The target is [ribosomal protein uS5]-alanine N-acetyltransferase, an enzyme from Gammaproteobacteria. Its site for this 63-residue minibinder is a mostly helical, strongly acidic surface with a few hydrophobic side chains among the charges.

Target sequence: MIMKLVTKRTILEILDSKDAQLMLDYYVENEEHLESWEPIREDSFFTLQNFSKMLDQNQQDFKTGSALRFTIFDENRNFVIGVCNFTNIVYGPFQACNLGYSIAEKYQGVGLMKEALEAAIDYVFNELNLHRIMANYLPSNSRSEKLLAKLGFEKEGLAKSYLKIAGRWKDHILTSKINPKHNDYQ

Starting binder sequence: MTPEELTLYLLREKGQTPREVKRYFFNYVREQSQKNPGSEEAFKAYRRFRRALRAVRNGEVPL

Folding the sequences together gives this model.
């Protein structure tokens, strides 16, 4: 029942509503840092009630297999480093999903997100047997560009006016990674 | 006292660093959210002082 992945310096978990305070703390502390990279959030987003509801939904989405929304902790499970979310999980001939992630400002630049994402991507490819993971980023987001390249994602194109970020419709660079254990027939 | 006035007070009169002021208002949001989990008011106040801190850092408001 408890979904947990462990790496050298991180622990990834799908939290339930009892941990709503941890999520509120993360988003409040990092609100300024994240605002240029994410859709504008209403003030109701930054409430304990909202995070309790979101975490309950995250648990339901895990149970149905439609999404995996991980919270990333340090190795002692004391502090939230970031989140990584696999959404729009669809099987059959699609057999793919989308990846989004964010990292706390103070944990940038030391390889923690790469370490966590490697474990999560391996889980999605090996345990869920998905074929393809898509990750899209703002052209100006050089940190994401470098990270996704290091993780083996390849650029596929440009999605014009893809998402409304910080109040404006923004193009996104489209990338994907193909399951390295699959061939054309698997 | 408005969040803007309190921010300047903490920086000027109490000599706190921007990091210490951020921690003060972060703890304020935590406490108020626990008292009233659905209330938006704590974060609205936090956003105003964050803007006040930014204005000082950008030189728009002198210390």
């Amino acid at each position: 029942m408890i979904m947990k992945l462990v790496t050298k310096r991180t622990i990834l978990e799908i939290l339930d509503s009892k941990d709503a305070q941890l999520m509120l703390d993360y988003y409040v502390e990092n609100e300024e840092h994240l605002e240029s990279w994410e859709p504008i959030r209403e003030d109701s987003f930054f409430t304990l009630q909202n995070f309790s509801k979101m975490l309950d939904q995250n648990q339901q989405d895990f149970k149905t297999g439609s999404a995996l929304r991980f919270t990333i902790f340090d190795e002692n499970r004391n502090f939230v480093i970031g989140v990584c979310n696999f959404t729009n999980i669809v099987y059959g001939p699609f057999q793919a999903c989308n990846l989004g992630y964010s990292i706390a400002e103070k944990y940038q630049g030391v390889g923690l997100m790469k370490e966590a994402l490697e474990a999560a991507i391996d889980y999605v490819f090996n345990e869920l047997n998905l074929h393809r993971i898509m990750a899209n980023y703002l052209p100006s987001n050089s940190r994401s560009e470098k990270l996704l390249a290091k993780l083996g994602f390849e650029k596929e194109g440009l999605a014009k006016s893809y998402l409304k970020i910080a109040g404006r419709w923004k193009d996104h660079i489209l990338t994907s990674k193909i399951n390295p254990k699959h061939n054309d027939y698997q | 006292m408005t969040p803007e006035e309190l921010t300047l007070y903490l920086l000027r009169e109490k000599g706190q660093t921007p990091r210490e002021v951020k921690r003060y208002f972060f703890n304020y949001v935590r406490e108020q959210s626990q008292k009233n989990p659905g209330s938006e008011e704590a974060f609205k106040a936090y956003r105003r002082f964050r803007r006040a801190l930014r204005a000082v850092r950008n030189g728009e408001v002198p210390l």

The target's Val28, Phe46 and Leu48 offer nonpolar surface, while its Asp25, Glu29, Glu31, Glu32 and Asp43 supply negative charge. The binder faces them with its second and third helices and the connecting loop. All structures and binding outcomes here are computed predictions, with nothing measured. Each variant mutates the current lead, meaning the best binder so far.

The first variant changes arginine 30 to alanine, glutamine 34 to threonine and serine 39 to glutamine. On helix 2, Arg30 forms a salt bridge with target Asp25 and Gln34 hydrogen-bonds to target Gln21, while Ser39 in the loop grazes target Thr47. Predicted affinity falls sharply, and no reliable bound arrangement emerges. Losing the polar links from helix 2 is a plausible cause, though the mutations cannot be judged separately.

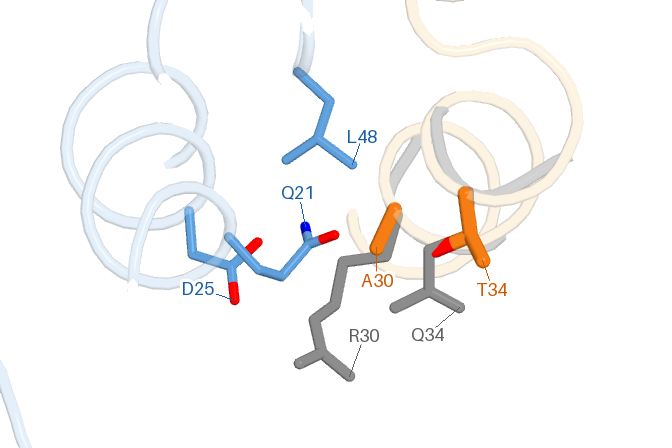
Arginine 30 to alanine and glutamine 34 to threonine near target Gln21, Asp25 and Leu48, with old side chains gray, new ones orange and target residues blue. Only one of the repeated predictions is pictured each time, with dashes for its possible hydrogen bonds; the text follows the consensus of the predictions, so the two can differ.

Next comes arginine 47 to lysine, at a helix 3 position that forms a salt bridge with target Asp43. The mutation is predicted to be helpful, and this variant becomes the current lead. Lys47 keeps both the positive charge and the bridge, so the contacts do not explain the gain.

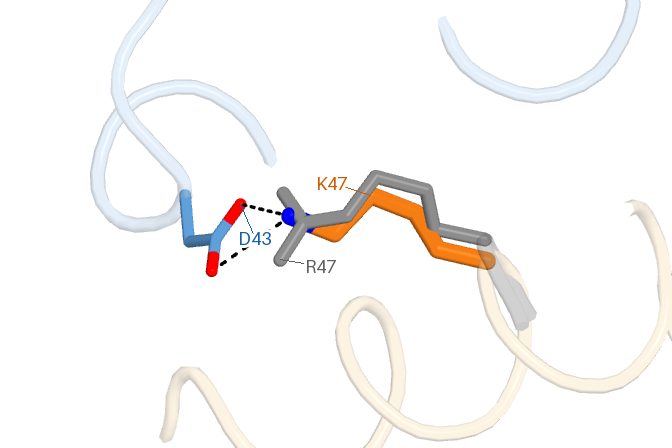
Arginine 47 to lysine beside target Asp43.

Leucine 10 to methionine, asparagine 27 to aspartate and phenylalanine 49 to serine alter helices 1, 2 and 3, respectively, at positions without lasting target contact. Predicted affinity rises, and all three mutations are carried forward. The new residues also stay off the target, and binder Ser33 loses its contact with target Leu48, so the interface offers no clear reason for the improvement.

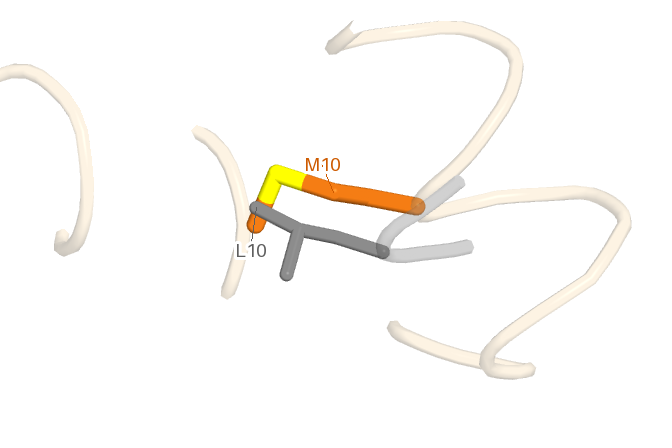
Leucine 10 to methionine, with no target residue near enough to show.

Lysine 44 to arginine replaces a helix 3 residue that rests against target Asp43. Predicted affinity holds about level, and the current lead stays. Arg44 forms a salt bridge with that aspartate, a reminder that an added ion pair need not bring a net gain, perhaps because both partners must give up some bound water.

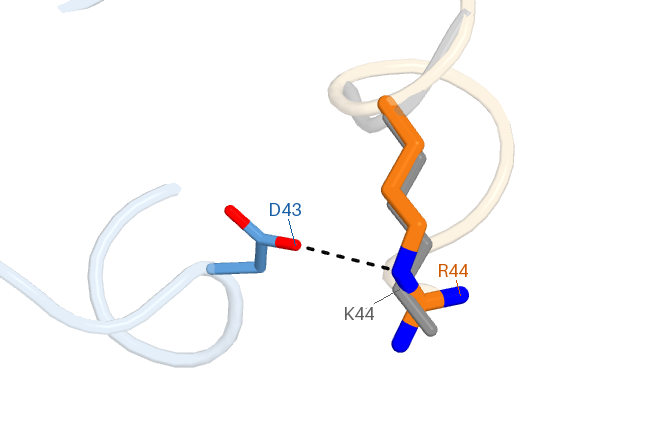
Lysine 44 to arginine beside target Asp43.

Another variant combines arginine 30 to phenylalanine, proline 37 to isoleucine, tyrosine 46 to arginine and arginine 57 to alanine. Arg30 pairs with target Asp25, and Pro37 in the loop makes backbone hydrogen bonds with the backbone of target Leu48 and Gln49. On helix 3, Tyr46 lies against target Val28 and hydrogen-bonds to its backbone, while Arg57 brushes target Glu32. The set is predicted to be very harmful, leaving the binder without a dependable placement. Several anchors change at once, and any of them could be responsible.

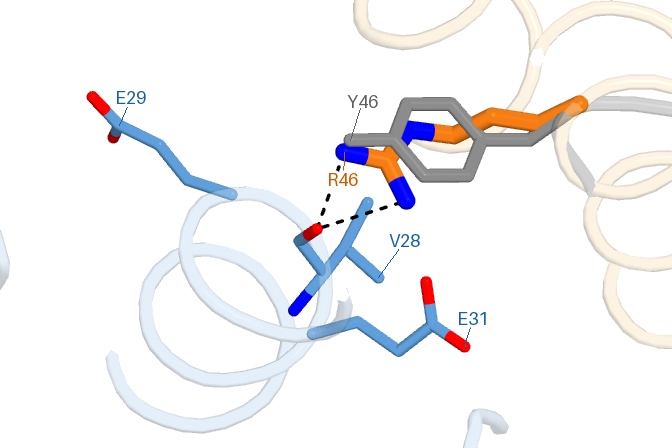
Tyrosine 46 to arginine near target Val28, Glu29 and Glu31.

Proline 37 to threonine, made alone, changes the loop residue that meets the backbone of target Leu48 and Gln49. It is predicted to destabilize the complex severely, and the binder's position becomes uncertain. Backbone contacts can still depend on the side chain: proline's ring restricts the chain and probably holds this loop in the shape those hydrogen bonds require.

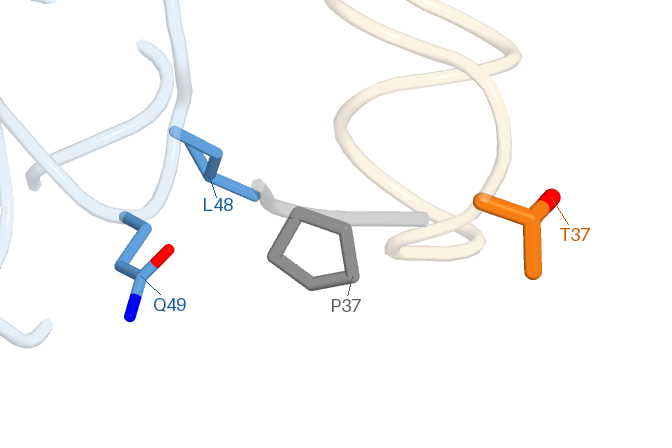
Proline 37 to threonine, laid onto the current lead's pose near target Leu48 and Gln49.

Lysine 47 to glutamate reverses the charge of a residue paired with target Asp43. Predicted affinity falls steeply, with no trustworthy model of the complex. Arginine and lysine both make the salt bridge, whereas glutamate cannot and is likely repelled by this acidic patch.

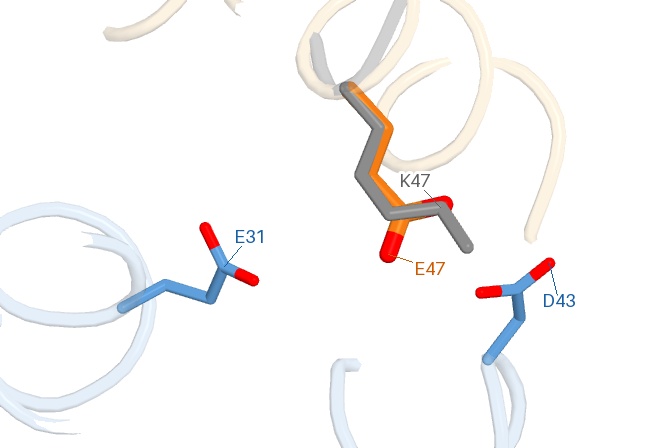
Lysine 47 to glutamate, laid onto the current lead's pose near target Glu31 and Asp43.

The next variant carries phenylalanine 26 to histidine, glycine 38 to aspartate, tyrosine 46 to arginine and arginine 50 to methionine. Phe26 on helix 2 covers target Asp25, Val28 and Glu29, and Gly38 in the loop skims target Thr47 and Gln49. Tyr46 holds target Val28, while Arg50, a turn further along, bridges to target Glu31 and Glu35 and leans on Glu32. Together the mutations are predicted to be harmful.

His26 keeps its predecessor's partners, Asp38 settles against target Gln49, and Arg46 retains the tyrosine's contacts while adding a bridge to target Glu31. However, Met50 loses the arginine's bridges, and binder Phe43 leaves target Val28. Poorer nonpolar cover around that valine may outweigh the gains.

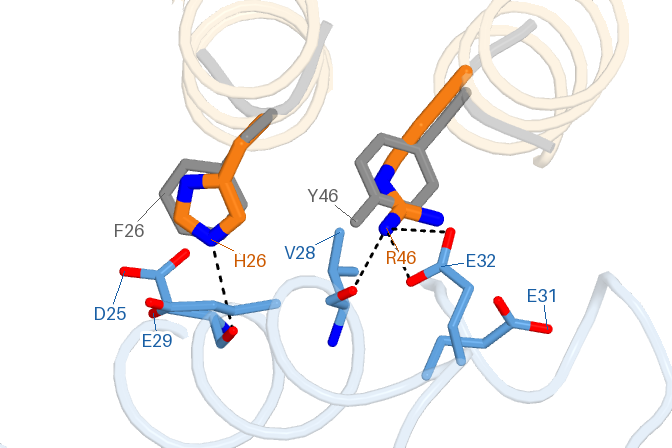
Phenylalanine 26 to histidine and tyrosine 46 to arginine near target Asp25, Val28, Glu29, Glu31 and Glu32.

Phenylalanine 43 to leucine changes a helix 3 residue lodged among target Val28, Glu31, Asp43 and Phe46. A large fall in predicted affinity follows. Leu43 reaches only target Asp43 and Phe46, although binder Lys47 now touches target Glu31. Being hydrophobic is apparently insufficient here, and the broad aromatic ring is probably needed to span the site.

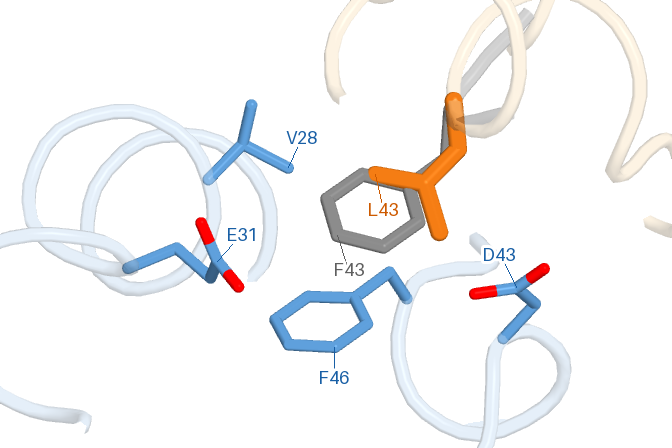
Phenylalanine 43 to leucine among target Val28, Glu31, Asp43 and Phe46.

Arginine 19 to alanine, glutamate 40 to alanine, lysine 44 to arginine and arginine 50 to glutamine arrive together. Arg19 on helix 2 has no lasting target contact, and Glu40 on helix 3 lies against target Ser44 and the like-charged Asp43. Lys44 touches that same aspartate, and Arg50 pairs with target Glu31 and Glu35. This variant is predicted to stabilize the complex and becomes the current lead.

Ala40 still touches target Asp43, Arg44 bridges to it, and binder Lys22 gains a hydrogen bond to the backbone of target Glu29. Gln50 gives up the salt bridges, so these appear dispensable. Relief of charge repulsion at position 40 is a reasonable explanation, especially as Arg44 alone makes little difference, but no variant isolates it.

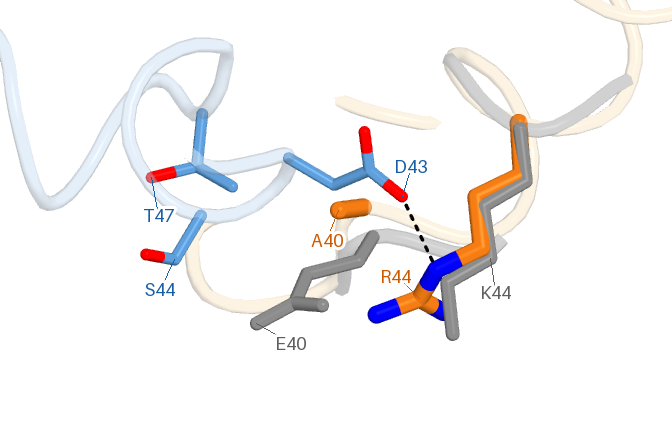
Glutamate 40 to alanine and lysine 44 to arginine near target Asp43, Ser44 and Thr47.

A further variant makes phenylalanine 26 to tryptophan, arginine 44 to proline, tyrosine 46 to alanine and arginine 57 to leucine. Phe26 and Tyr46 both lie on target Val28, Arg44 pairs with target Asp43, and Arg57 now pairs with target Glu32. Predicted affinity falls. Trp26 keeps target Val28 and Glu29 but loses Asp25, Pro44 touches target Asp43 without a bridge, and Ala46 and Leu57 disengage. New salt bridges from binder Lys22, Arg23 and Lys47 do not compensate. The missing tyrosine ring may matter, as may placing proline within a helix, where it interrupts backbone hydrogen bonding.

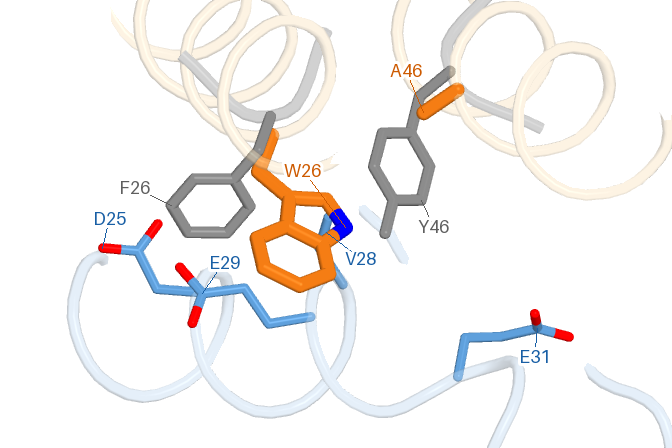
Phenylalanine 26 to tryptophan and tyrosine 46 to alanine near target Asp25, Val28, Glu29 and Glu31.

Phenylalanine 26 to asparagine is then combined with glutamine 34 to histidine and alanine 40 to glutamate. Phe26 spans target Asp25, Val28 and Glu29, Gln34 hydrogen-bonds to target Gln21, and Ala40 meets target Asp43. The combination is predicted to destabilize the complex greatly. Asn26 makes only glancing contact, His34 loses the hydrogen bond, and Glu40 again puts negative charge beside target Asp43. Lost packing, lost hydrogen bonding and renewed repulsion could all contribute.

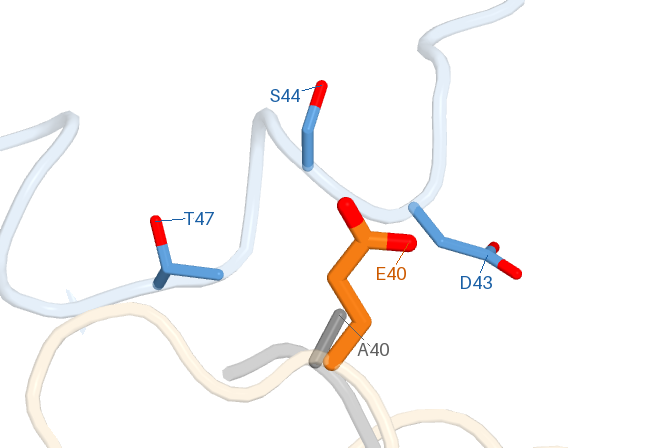
Alanine 40 to glutamate near target Asp43, Ser44 and Thr47.

In helix 2 and the loop, valine 29 to methionine, serine 33 to leucine and glycine 38 to asparagine are tried together. Val29 touches target Val28, Ser33 is back against target Leu48 in the current lead, and Gly38 grazes target Thr47 and Gln49. These mutations are predicted to be highly harmful, and no convincing bound structure results. Each enlarges its residue, so crowding is a possible cause, as is losing glycine's backbone freedom.

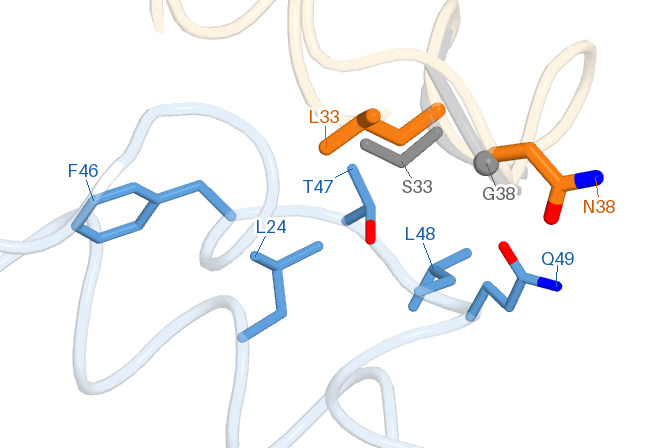
Serine 33 to leucine and glycine 38 to asparagine near target Leu24, Phe46, Thr47, Leu48 and Gln49.

Arginine 44 to lysine restores the original residue at a position now bridged to target Asp43. The reversal is predicted to be harmless, without displacing the current lead. Lys44 keeps the packing but drops the bridge, which again suggests that this particular ion pair adds little.

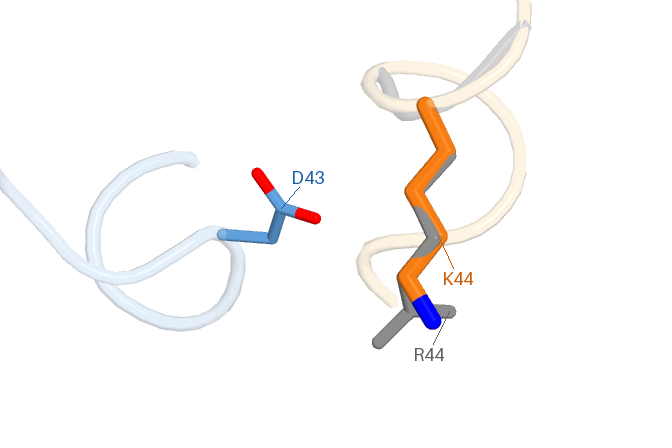
Arginine 44 to lysine beside target Asp43.

Another set joins tyrosine 9 to glutamate, methionine 10 to leucine, alanine 19 to glutamate and lysine 47 to arginine. The first three positions, on helices 1 and 2, have no stable target contact, while Lys47 pairs with target Asp43. Predicted affinity is essentially unchanged, so none is kept. Arg47 preserves the bridge, though binder Phe43 loses touch with that aspartate. The new glutamates are probably tolerated because they stay off the acidic site.

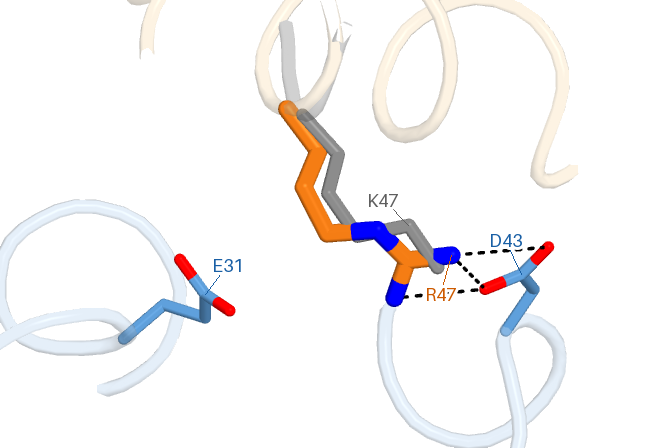
Lysine 47 to arginine near target Glu31 and Asp43.

Glycine 38 to serine, lysine 47 to arginine, arginine 54 to lysine and leucine 63 to alanine follow. Gly38 skims target Thr47 and Gln49, Lys47 pairs with target Asp43, Arg54 on helix 3 pairs with target Glu32, and the terminal Leu63 has no steady partner. The variant is predicted to be harmless but no better, and the current lead stands. Ser38 rests on target Gln49, Arg47 bridges to target Glu31 and Asp43, and binder Arg51 gains bridges to target Glu31 and Glu35. Lys54 scarcely reaches target Glu32, and Ala63 remains uninvolved. The gains and losses may simply cancel.

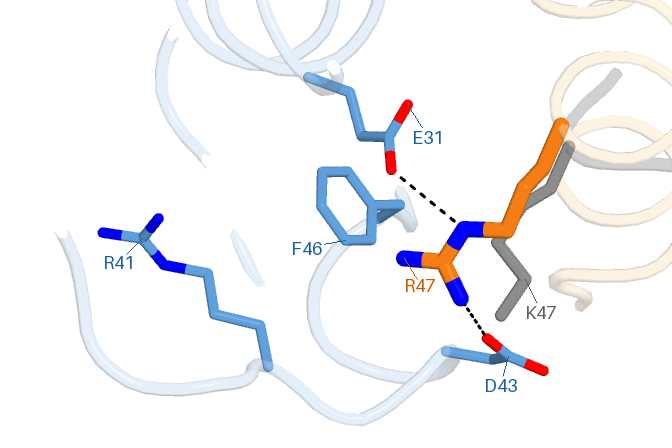
Lysine 47 to arginine near target Glu31, Arg41, Asp43 and Phe46.

The next variant combines phenylalanine 26 to asparagine, proline 37 to isoleucine, phenylalanine 43 to aspartate and lysine 47 to arginine. Both phenylalanines contact target Val28 and its neighbors, Pro37 bonds to the backbone of target Leu48 and Gln49, and Lys47 pairs with target Asp43. Predicted affinity falls drastically, and the binder cannot be placed with confidence. Since Arg47 is tolerated in other variants, the likelier causes are the lost rings and a new negative charge facing an acidic surface.

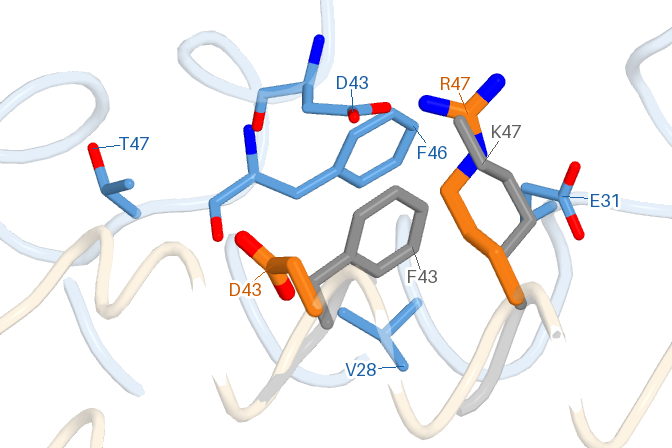
Phenylalanine 43 to aspartate and lysine 47 to arginine, laid onto the current lead's pose near target Val28, Glu31, Asp43, Phe46 and Thr47.

The best design overall is the tenth variant, which differs from the start by Met10, Ala19, Asp27, Ala40, Arg44, Lys47, Ser49 and Gln50. Its modeled interface is confident, and its predicted affinity is far above that of the starting binder.

Final binder sequence: MTPEELTLYMLREKGQTPAEVKRYFFDYVREQSQKNPGSAEAFRAYKRSQRALRAVRNGEVPL

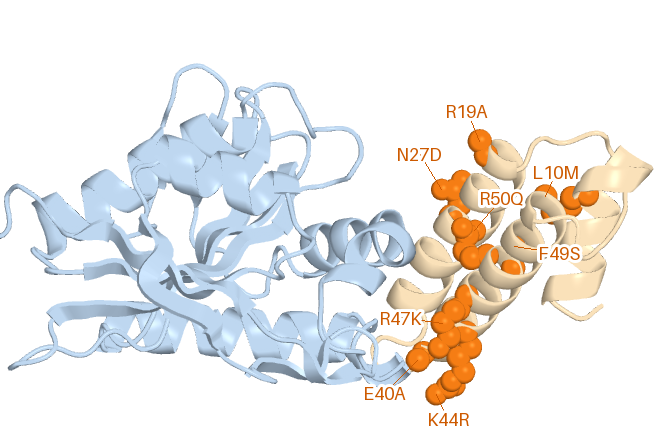
The whole final complex, with the target pale blue, the binder pale orange and side chains that differ from the start as orange spheres.

The predictions favor a binder that surrounds target Val28 with Phe26, Val29, Phe43 and Tyr46, the tyrosine also bonding to the target backbone. The case for an aromatic ring is strongest at binder position 43, where even leucine is very costly. Pro37 has equally direct support at the loop's backbone contact with target Leu48 and Gln49. Evidence from combined mutations also favors keeping Arg30 against target Asp25, Gln34 against target Gln21, and small residues at binder positions 33 and 38.

Around target Asp43, the predictions favor a positive residue at binder position 47, with lysine ahead in the only direct comparison, either lysine or arginine at 44, and probably a small neutral residue at 40. Binder Arg54 and Arg57 complement target Glu32, but extra salt bridges do not reliably raise predicted affinity. The changes to avoid are acidic residues facing target Asp43, smaller or more polar replacements for the aromatic rings, loss of the loop proline and, less certainly, added bulk where helix 2 and the loop approach the target.